# Editing a minibinder against an SNF2-related protein

The target is an SNF2-related protein from Bacillota, possibly a single domain of it. Its binding site combines the edge of a β-strand with neighboring helices and loops, and the binder is an 85-residue minibinder. All structures and binding outcomes here are computer predictions, not measurements.

Target sequence: MGLGKTFVGSEKLWELNTPFNLVICQKSKINDWIDHFNEYYSDDYQVIRYSKQPISTIPTDSILVVNYETAWRRPELLKLRNFTLMLDESSKIKNERSNQSKFILKLKPENVILLSGTPTGGKYEELWSNFICWDGISRRKYF

Starting binder: MKIVLTNENLANMVMLEIKDGYVYVEVFSGKNVKYIKVKKSPKISREEIIKEIEKQVEEFFKEYKTSREHQETLRKLLEIILKSL

Structure prediction before any mutation:
């Protein structure tokens, strides 16, 4: 997350400009993300460490930050709409049949940003393949 | 839906959107960006669309003298994202 890395992920999230944003990351990275957004984007967003809040109480222009293990145990997040989803270290998500993968695929984001610490490996490609398949199924269904 | 794929150094990014009969691809290497728009129609095979996108990406690498490391990273990201075609 250093300045020399140009903040590509957070700048893209800002550019996409959805009323809500959800960042899912490893538990050890939650405070880093919160501190980053509060330091560089505090005029743009209210940053919220997500735990159990009802989605109806989340103000517009918010960024919700949560870890993967908590997220799939919180079905309330499936109510979120009009948001950009950012997945930090998505290459560490287990195969497509894991609870984490199944939950993520139930989310209905407007945009998805996949940040990878490792660009190769089956888990990264498996998750991406499921997003591709879901979109492709939707297109075939309506055409 | 816009789908964005980045690598660990966060200086390399690829975006894909398929909209209104076109495939849109954005390729980022540091401060340099290439915007690619290719028609998607029944008369143009998936392979032809991919070849055109790859051709424009290689031209981008040549134009900006993209480092070998960034080229390798972006080719991997591009390979993954183009599977959605």
């Amino acid at each position: 997350m250093g300045l020399g890395k140009t903040f590509v992920g957070s700048e893209k999230l800002w550019e996409l400009n959805t009323p809500f944003n959800l960042v899912i990351c490893q538990k050890s990275k939650i405070n880093d993300w919160i501190d980053h957004f509060n330091e560089y984007y505090s005029d743009d967003y209210q940053v919220i460490r997500y735990s159990k809040q009802p989605i109806s109480t989340i103000p517009t222009d918010s960024i919700l930050v949560v870890n993967y293990e908590t997220a799939w145990r919180r079905p309330e997040l499936l109510k979120l709409r009009n948001f950009t989803l950012m997945l930090d270290e998505s290459s560490k998500i287990k195969n497509e049949r894991s609870n984490q993968s199944k939950f993520i695929l139930k989310l209905k984001p407007e945009n998805v940003i996949l940040l990878s610490g490792t660009p190769t490996g089956g888990k990264y490609e498996e998750l991406w393949s499921n997003f591709i398949c879901w979109d492709g199924i939707s297109r075939r269904k309506y055409f | 839906m816009k789908i964005v794929l980045t690598n660990e150094n966060l200086a390399n990014m690829v975006m894909l959107e398929i909209k209104d009969g076109y495939v849109y691809v954005e390729v980022f290497s540091g401060k340099n960006v290439k915007y690619i728009k290719v028609k998607k129609s029944p008369k143009i095979s998936r392979e032809e669309i991919i070849k055109e996108i790859e051709k424009q990406v290689e031209e981008f690498f040549k134009e900006y003298k993209t480092s070998r490391e960034h080229q390798e990273t972006l080719r991997k990201l591009l390979e993954i994202i183009l599977k959605s075609l």

Initially, the binder's first strand and the following loop pair with the target backbone at V112, L114 and S116. On one side, the binder's sheet meets target V8 and K12. On the other, its second helix lies against target W128 and I132. Each step is compared with the working design, the best so far.

## L to V at position 85

Changing L to V at position 85 is predicted to be neutral for binding. Neither side chain at the binder's tip holds a steady target contact. Binder L77 gains contact with target P119, but the starting sequence remains the working design.

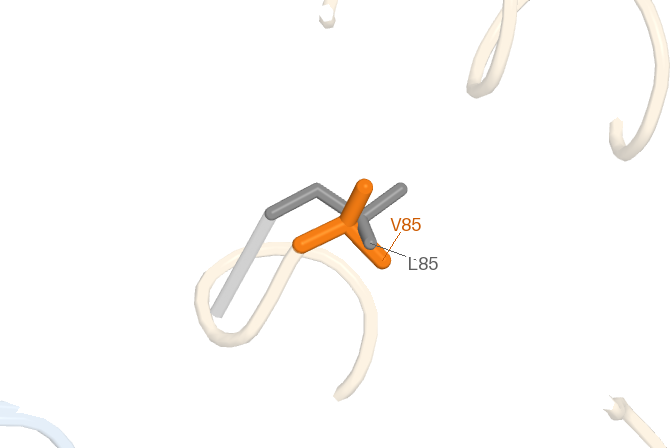
L to V at position 85, with the old side chain gray and the new one orange; target residues, blue in close-ups, are too distant to appear here. In every panel, a dashed line is a polar contact in that particular model; some don't hold up in repeat predictions, and the text doesn't count them.

## E to M at position 8

E to M at position 8 appears to improve predicted binding greatly. This loop residue keeps its backbone hydrogen bond to target S116 and, as the pose shifts, trades contact with G117 for target K5, L115 and S116. A flexible, nonpolar chain probably suits the surface around L115 better than a carboxylate. The edit is kept.

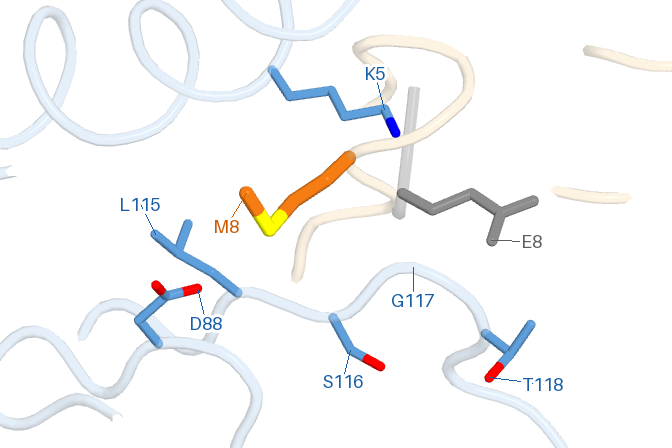
E to M at position 8, beside target K5, L115 and S116.

## N to D at position 9 and S to L at position 84

If N to D at position 9 and S to L at position 84 are made, binding is expected to be better. The pose shifts, and loop residue D9 adds a salt bridge to target K5 while still touching G117. In the second helix, L84 meets target I132 as serine did. Either edit could be responsible, and both carry forward.

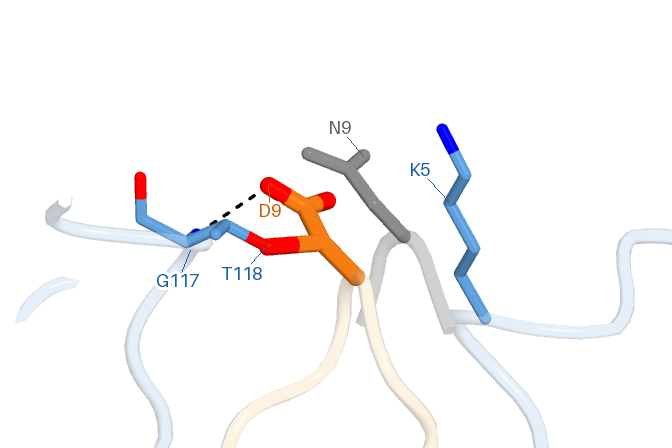
N to D at position 9, with target K5, G117 and T118.

## V to I at position 4 and M to E at position 13

The predicted effect of V to I at position 4 with M to E at position 13 is weaker binding. I4 preserves valine's first-strand contacts. On the second strand, E13 replaces nonpolar contact with target K12 by a salt bridge, while binder E26 loses its own bridge to that lysine. The acids may compete, though neither edit is isolated. Both are dropped.

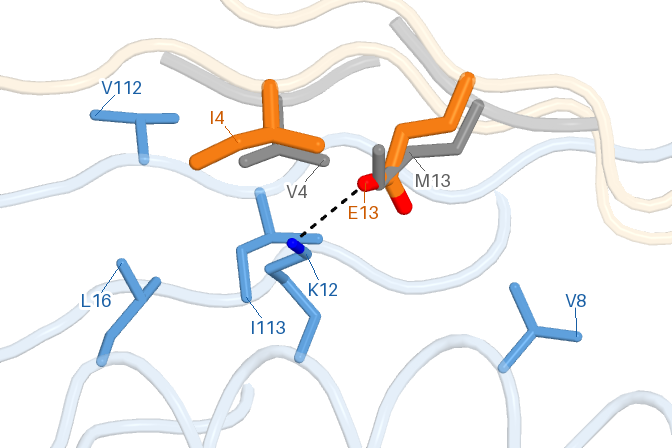
V to I at position 4 and M to E at position 13, near target V8, K12 and I113.

## M to Q at position 8 and L to R at position 16

With M to Q at position 8 and L to R at position 16, we expect much looser binding. The model cannot place this binder reliably. M8 had touched target K5, V8, L115 and S116, whereas binder L16, on the second strand, had no steady partner. Making position 8 polar is a plausible cause, but the arginine may contribute. Neither edit stays.

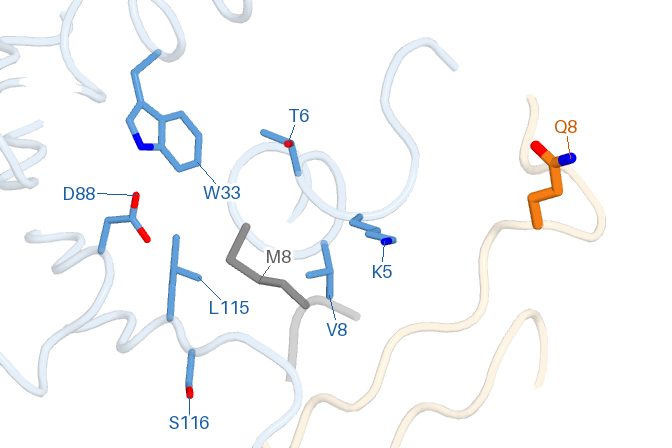
M to Q at position 8, overlaid on the earlier pose near target K5, V8, L115 and S116.

## A to N at position 11

Changing A to N at position 11 helps predicted binding. Alanine on the second strand only grazes target V8. Asparagine hydrogen-bonds to the backbone of target T6 and V8 and rests against F7 and V8, so its amide probably satisfies exposed backbone groups. Binder M8 also gains target F7, and binder F28 gains V8. N11 joins the working design.

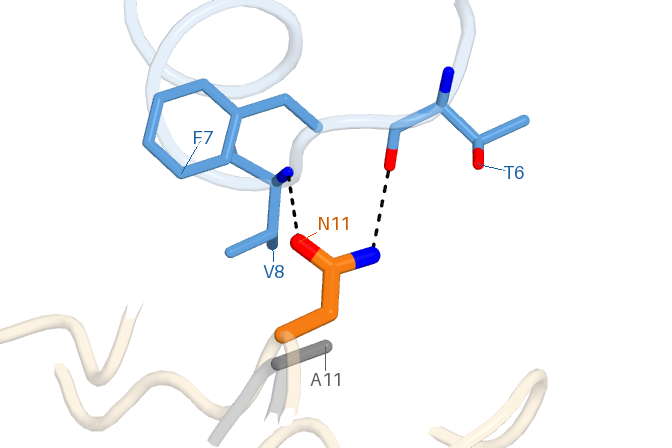
A to N at position 11, with target T6, F7 and V8.

## L to M at position 5 and K to S at position 83

L to M at position 5 with K to S at position 83 appears to leave predicted binding unchanged. In the first strand, M5 retains target L114 and W128 but loses I132. In the second helix, S83 gives up lysine's hydrogen bonds to target S129 and R139. Those contacts seem dispensable, but the pair is not adopted.

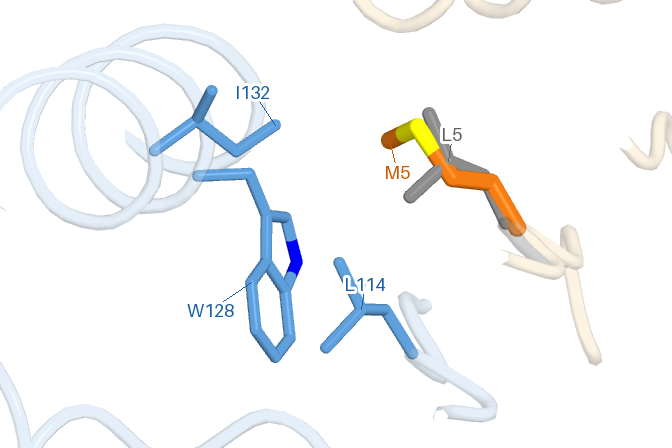
L to M at position 5, with target L114, W128 and I132.

## E to F at position 26

If E to F at position 26 is made, binding is expected to be far poorer, and no reliable complex emerges. The third-strand glutamate had formed a salt bridge with target K12, despite lying near the like-charged E15. A bulky, uncharged ring cannot replace that bridge and may crowd the site. E26 stays.

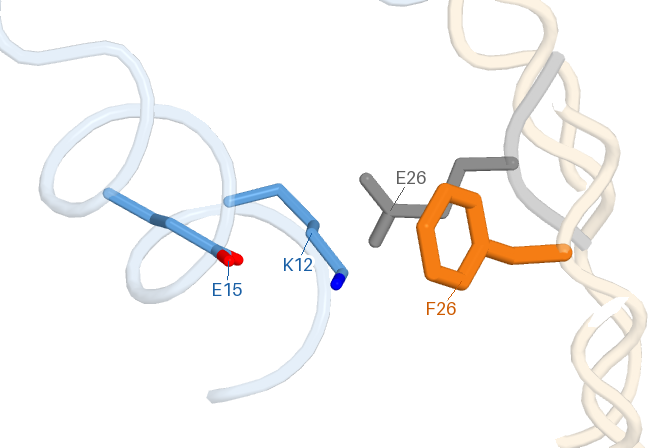
E to F at position 26, with target K12 and E15.

## L to Y at position 16 and E to Q at position 26

The computed effect of L to Y at position 16 with E to Q at position 26 is much weaker binding. Y16, like leucine, finds no steady partner. Q26 resembles glutamate in size but only brushes target K12, and hydrogen bonds from binder T6 and N11 are lost. This again suggests that the charge matters, although tyrosine's role is unresolved. Both edits are discarded.

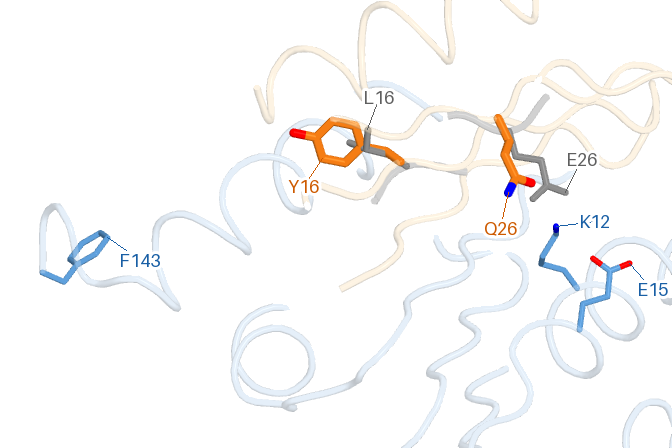
L to Y at position 16 and E to Q at position 26, with target K12, E15 and F143.

## D to I at position 9 and L to M at position 77

With D to I at position 9 and L to M at position 77, we expect steady binding. In the working design, D9 now hydrogen-bonds to target T118; isoleucine loses those bonds and touches only G117. In the second helix, M77 keeps target Y124 but loses W128. Neither loss seems critical, and the working design stands.

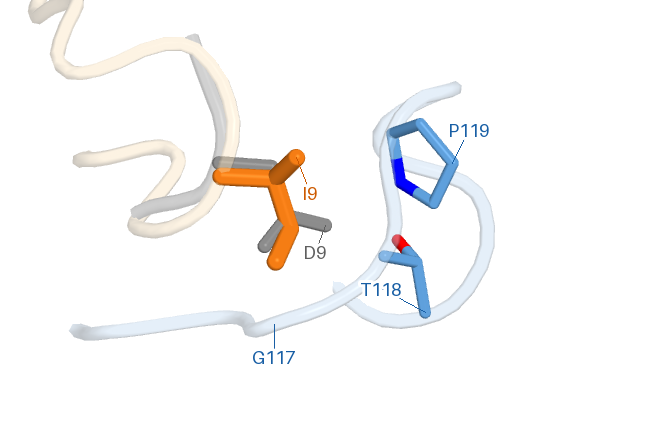
D to I at position 9, with target G117, T118 and P119.

## L to Y at position 5 and M to Y at position 13

Changing L to Y at position 5 and M to Y at position 13 is neutral for predicted binding. Y5 holds target L114 but loses W128 and I132. Y13 preserves contact with target V8 and K12 and adds a hydrogen bond to K12. Gains and losses may cancel, and the pair is set aside.

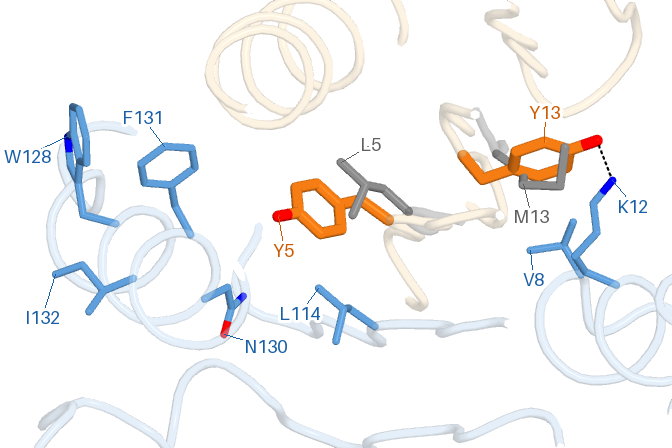
L to Y at position 5 and M to Y at position 13, with target V8, K12, L114 and W128.

## L to A at position 77 and I to L at position 80

L to A at position 77 with I to L at position 80 appears to have no effect on predicted binding. Alanine withdraws from target Y124 and W128, while L80, along the same helix, keeps W128 and exchanges I132 for E125. New contacts elsewhere, including binder T73 with target P119, may compensate. Neither edit is retained.

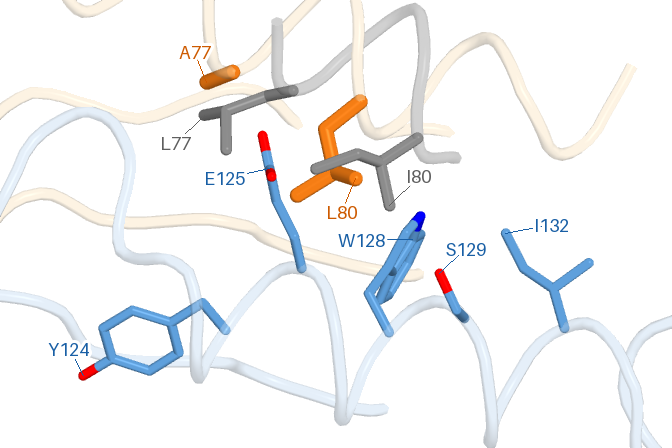
L to A at position 77 and I to L at position 80, with target Y124, E125, W128 and I132.

## L to A at position 84

If L to A at position 84 is made, binding is expected to be comparable. Leucine lies against target I132 and F143, which alanine scarcely reaches, so bulk at this helix end seems to contribute little. The working design keeps L84.

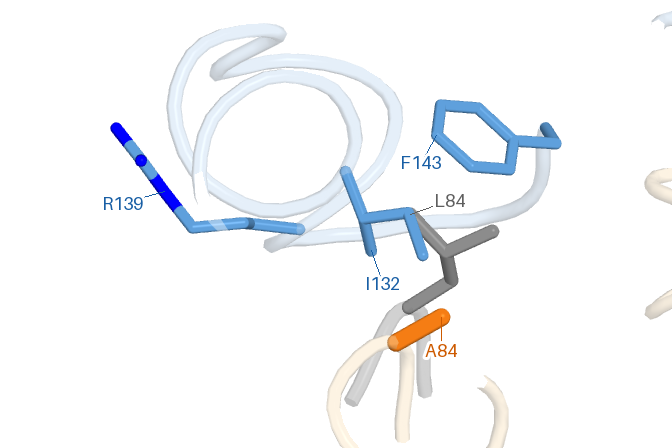
L to A at position 84, with target I132 and F143.

## L to R at position 77

The predicted effect of L to R at position 77 is much weaker binding. Arginine forms a salt bridge with target E125 but abandons Y124 and W128, and binder L5 loses target W128 and I132. Since the variant with alanine here was tolerated, a long, charged chain disturbing this hydrophobic patch is a likelier cause than leucine's absence. The edit is rejected.

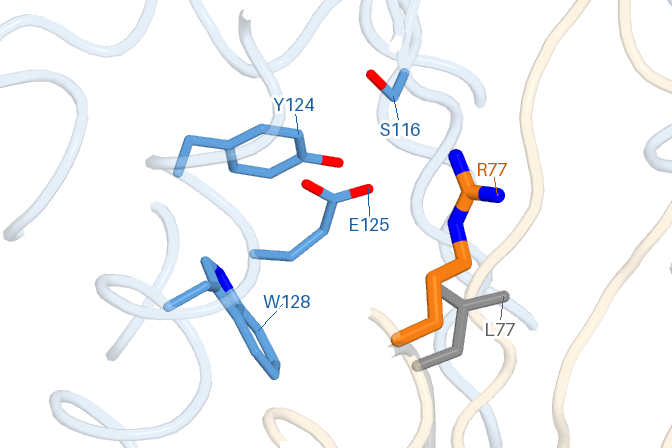
L to R at position 77, with target Y124, E125 and W128.

## M to D at position 13

With M to D at position 13, we expect far looser binding. Aspartate forms a salt bridge with target K12 but loses methionine's contact with V8. The pose shifts and several first-strand contacts disappear. Together with the glutamate and tyrosine variants, this suggests a preference for a large, uncharged side chain. M13 stays.

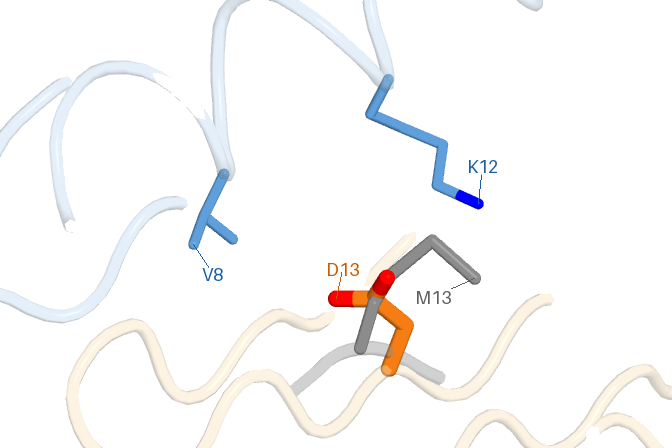
M to D at position 13, with target V8 and K12.

## T to V at position 6 and L to A at position 84

Changing T to V at position 6 and L to A at position 84 helps predicted binding. In the first strand, valine replaces a hydroxyl with a methyl, adding target F7 to contacts with V8 and L115 while retaining backbone pairing with L114 and S116. A84 only skims target I132 and I137. Because that edit alone was neutral, valine's fit to the nonpolar surface probably explains the gain. Both carry forward.

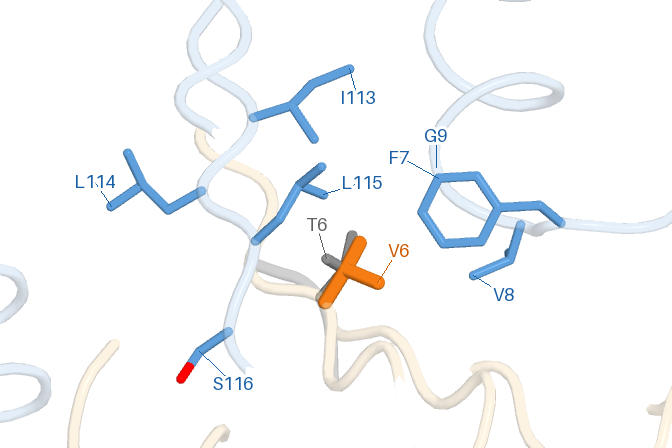
T to V at position 6, with target F7, V8, L114, L115 and S116.

## A to V at position 84

A to V at position 84 appears to leave predicted binding unchanged. Valine makes firmer contact with target I132 than alanine does, but extra bulk again brings no evident benefit. A84 remains.

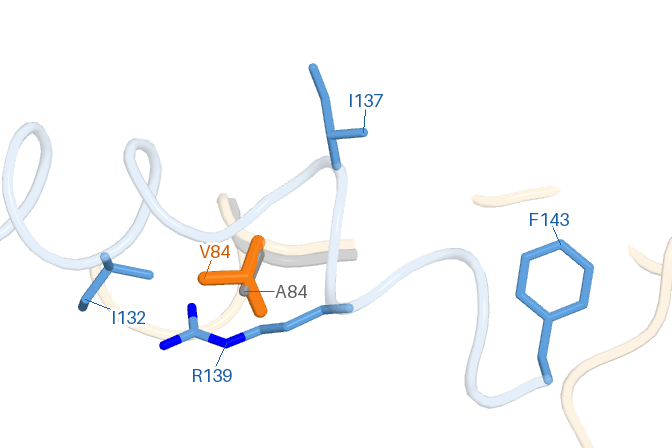
A to V at position 84, with target I132 and I137.

## The final design

The best design carries T to V at position 6, E to M at position 8, N to D at position 9, A to N at position 11 and S to A at position 84. It has a confidently modelled interface and is predicted to bind far better than the start.

Final binder: MKIVLVNMDLNNMVMLEIKDGYVYVEVFSGKNVKYIKVKKSPKISREEIIKEIEKQVEEFFKEYKTSREHQETLRKLLEIILKAL

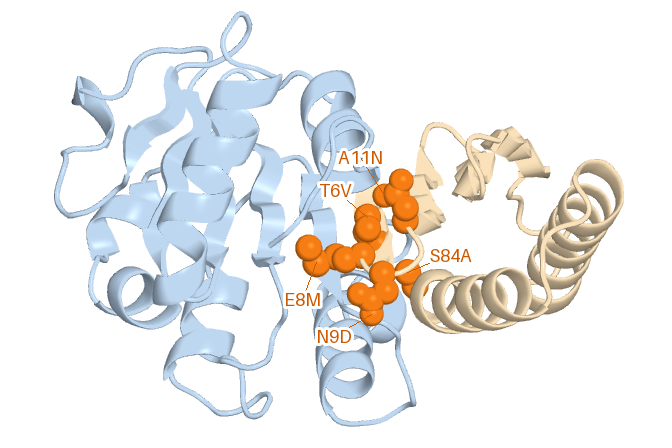
The final complex, with the target pale blue, the binder pale orange and side chains differing from the start as orange spheres.

## What this target wants from a binder

The predictions favor a binder strand paired with target V112, L114 and S116, with nonpolar V6 and M8 covering target F7 and L115. They also favor asparagine at position 11 to bond with the backbone of target T6 and V8. Target K12 seems best served by glutamate at binder position 26 and a large, uncharged residue at 13. Binder L5 and I80 cover target W128, although positions 5 and 80, like 9 and 83 to 85, tolerate the substitutions tried.

The predictions argue against a polar residue at position 8, an acid at 13, loss of the acid at 26 and arginine at 77. A new salt bridge is not expected to pay off where it displaces nonpolar contact.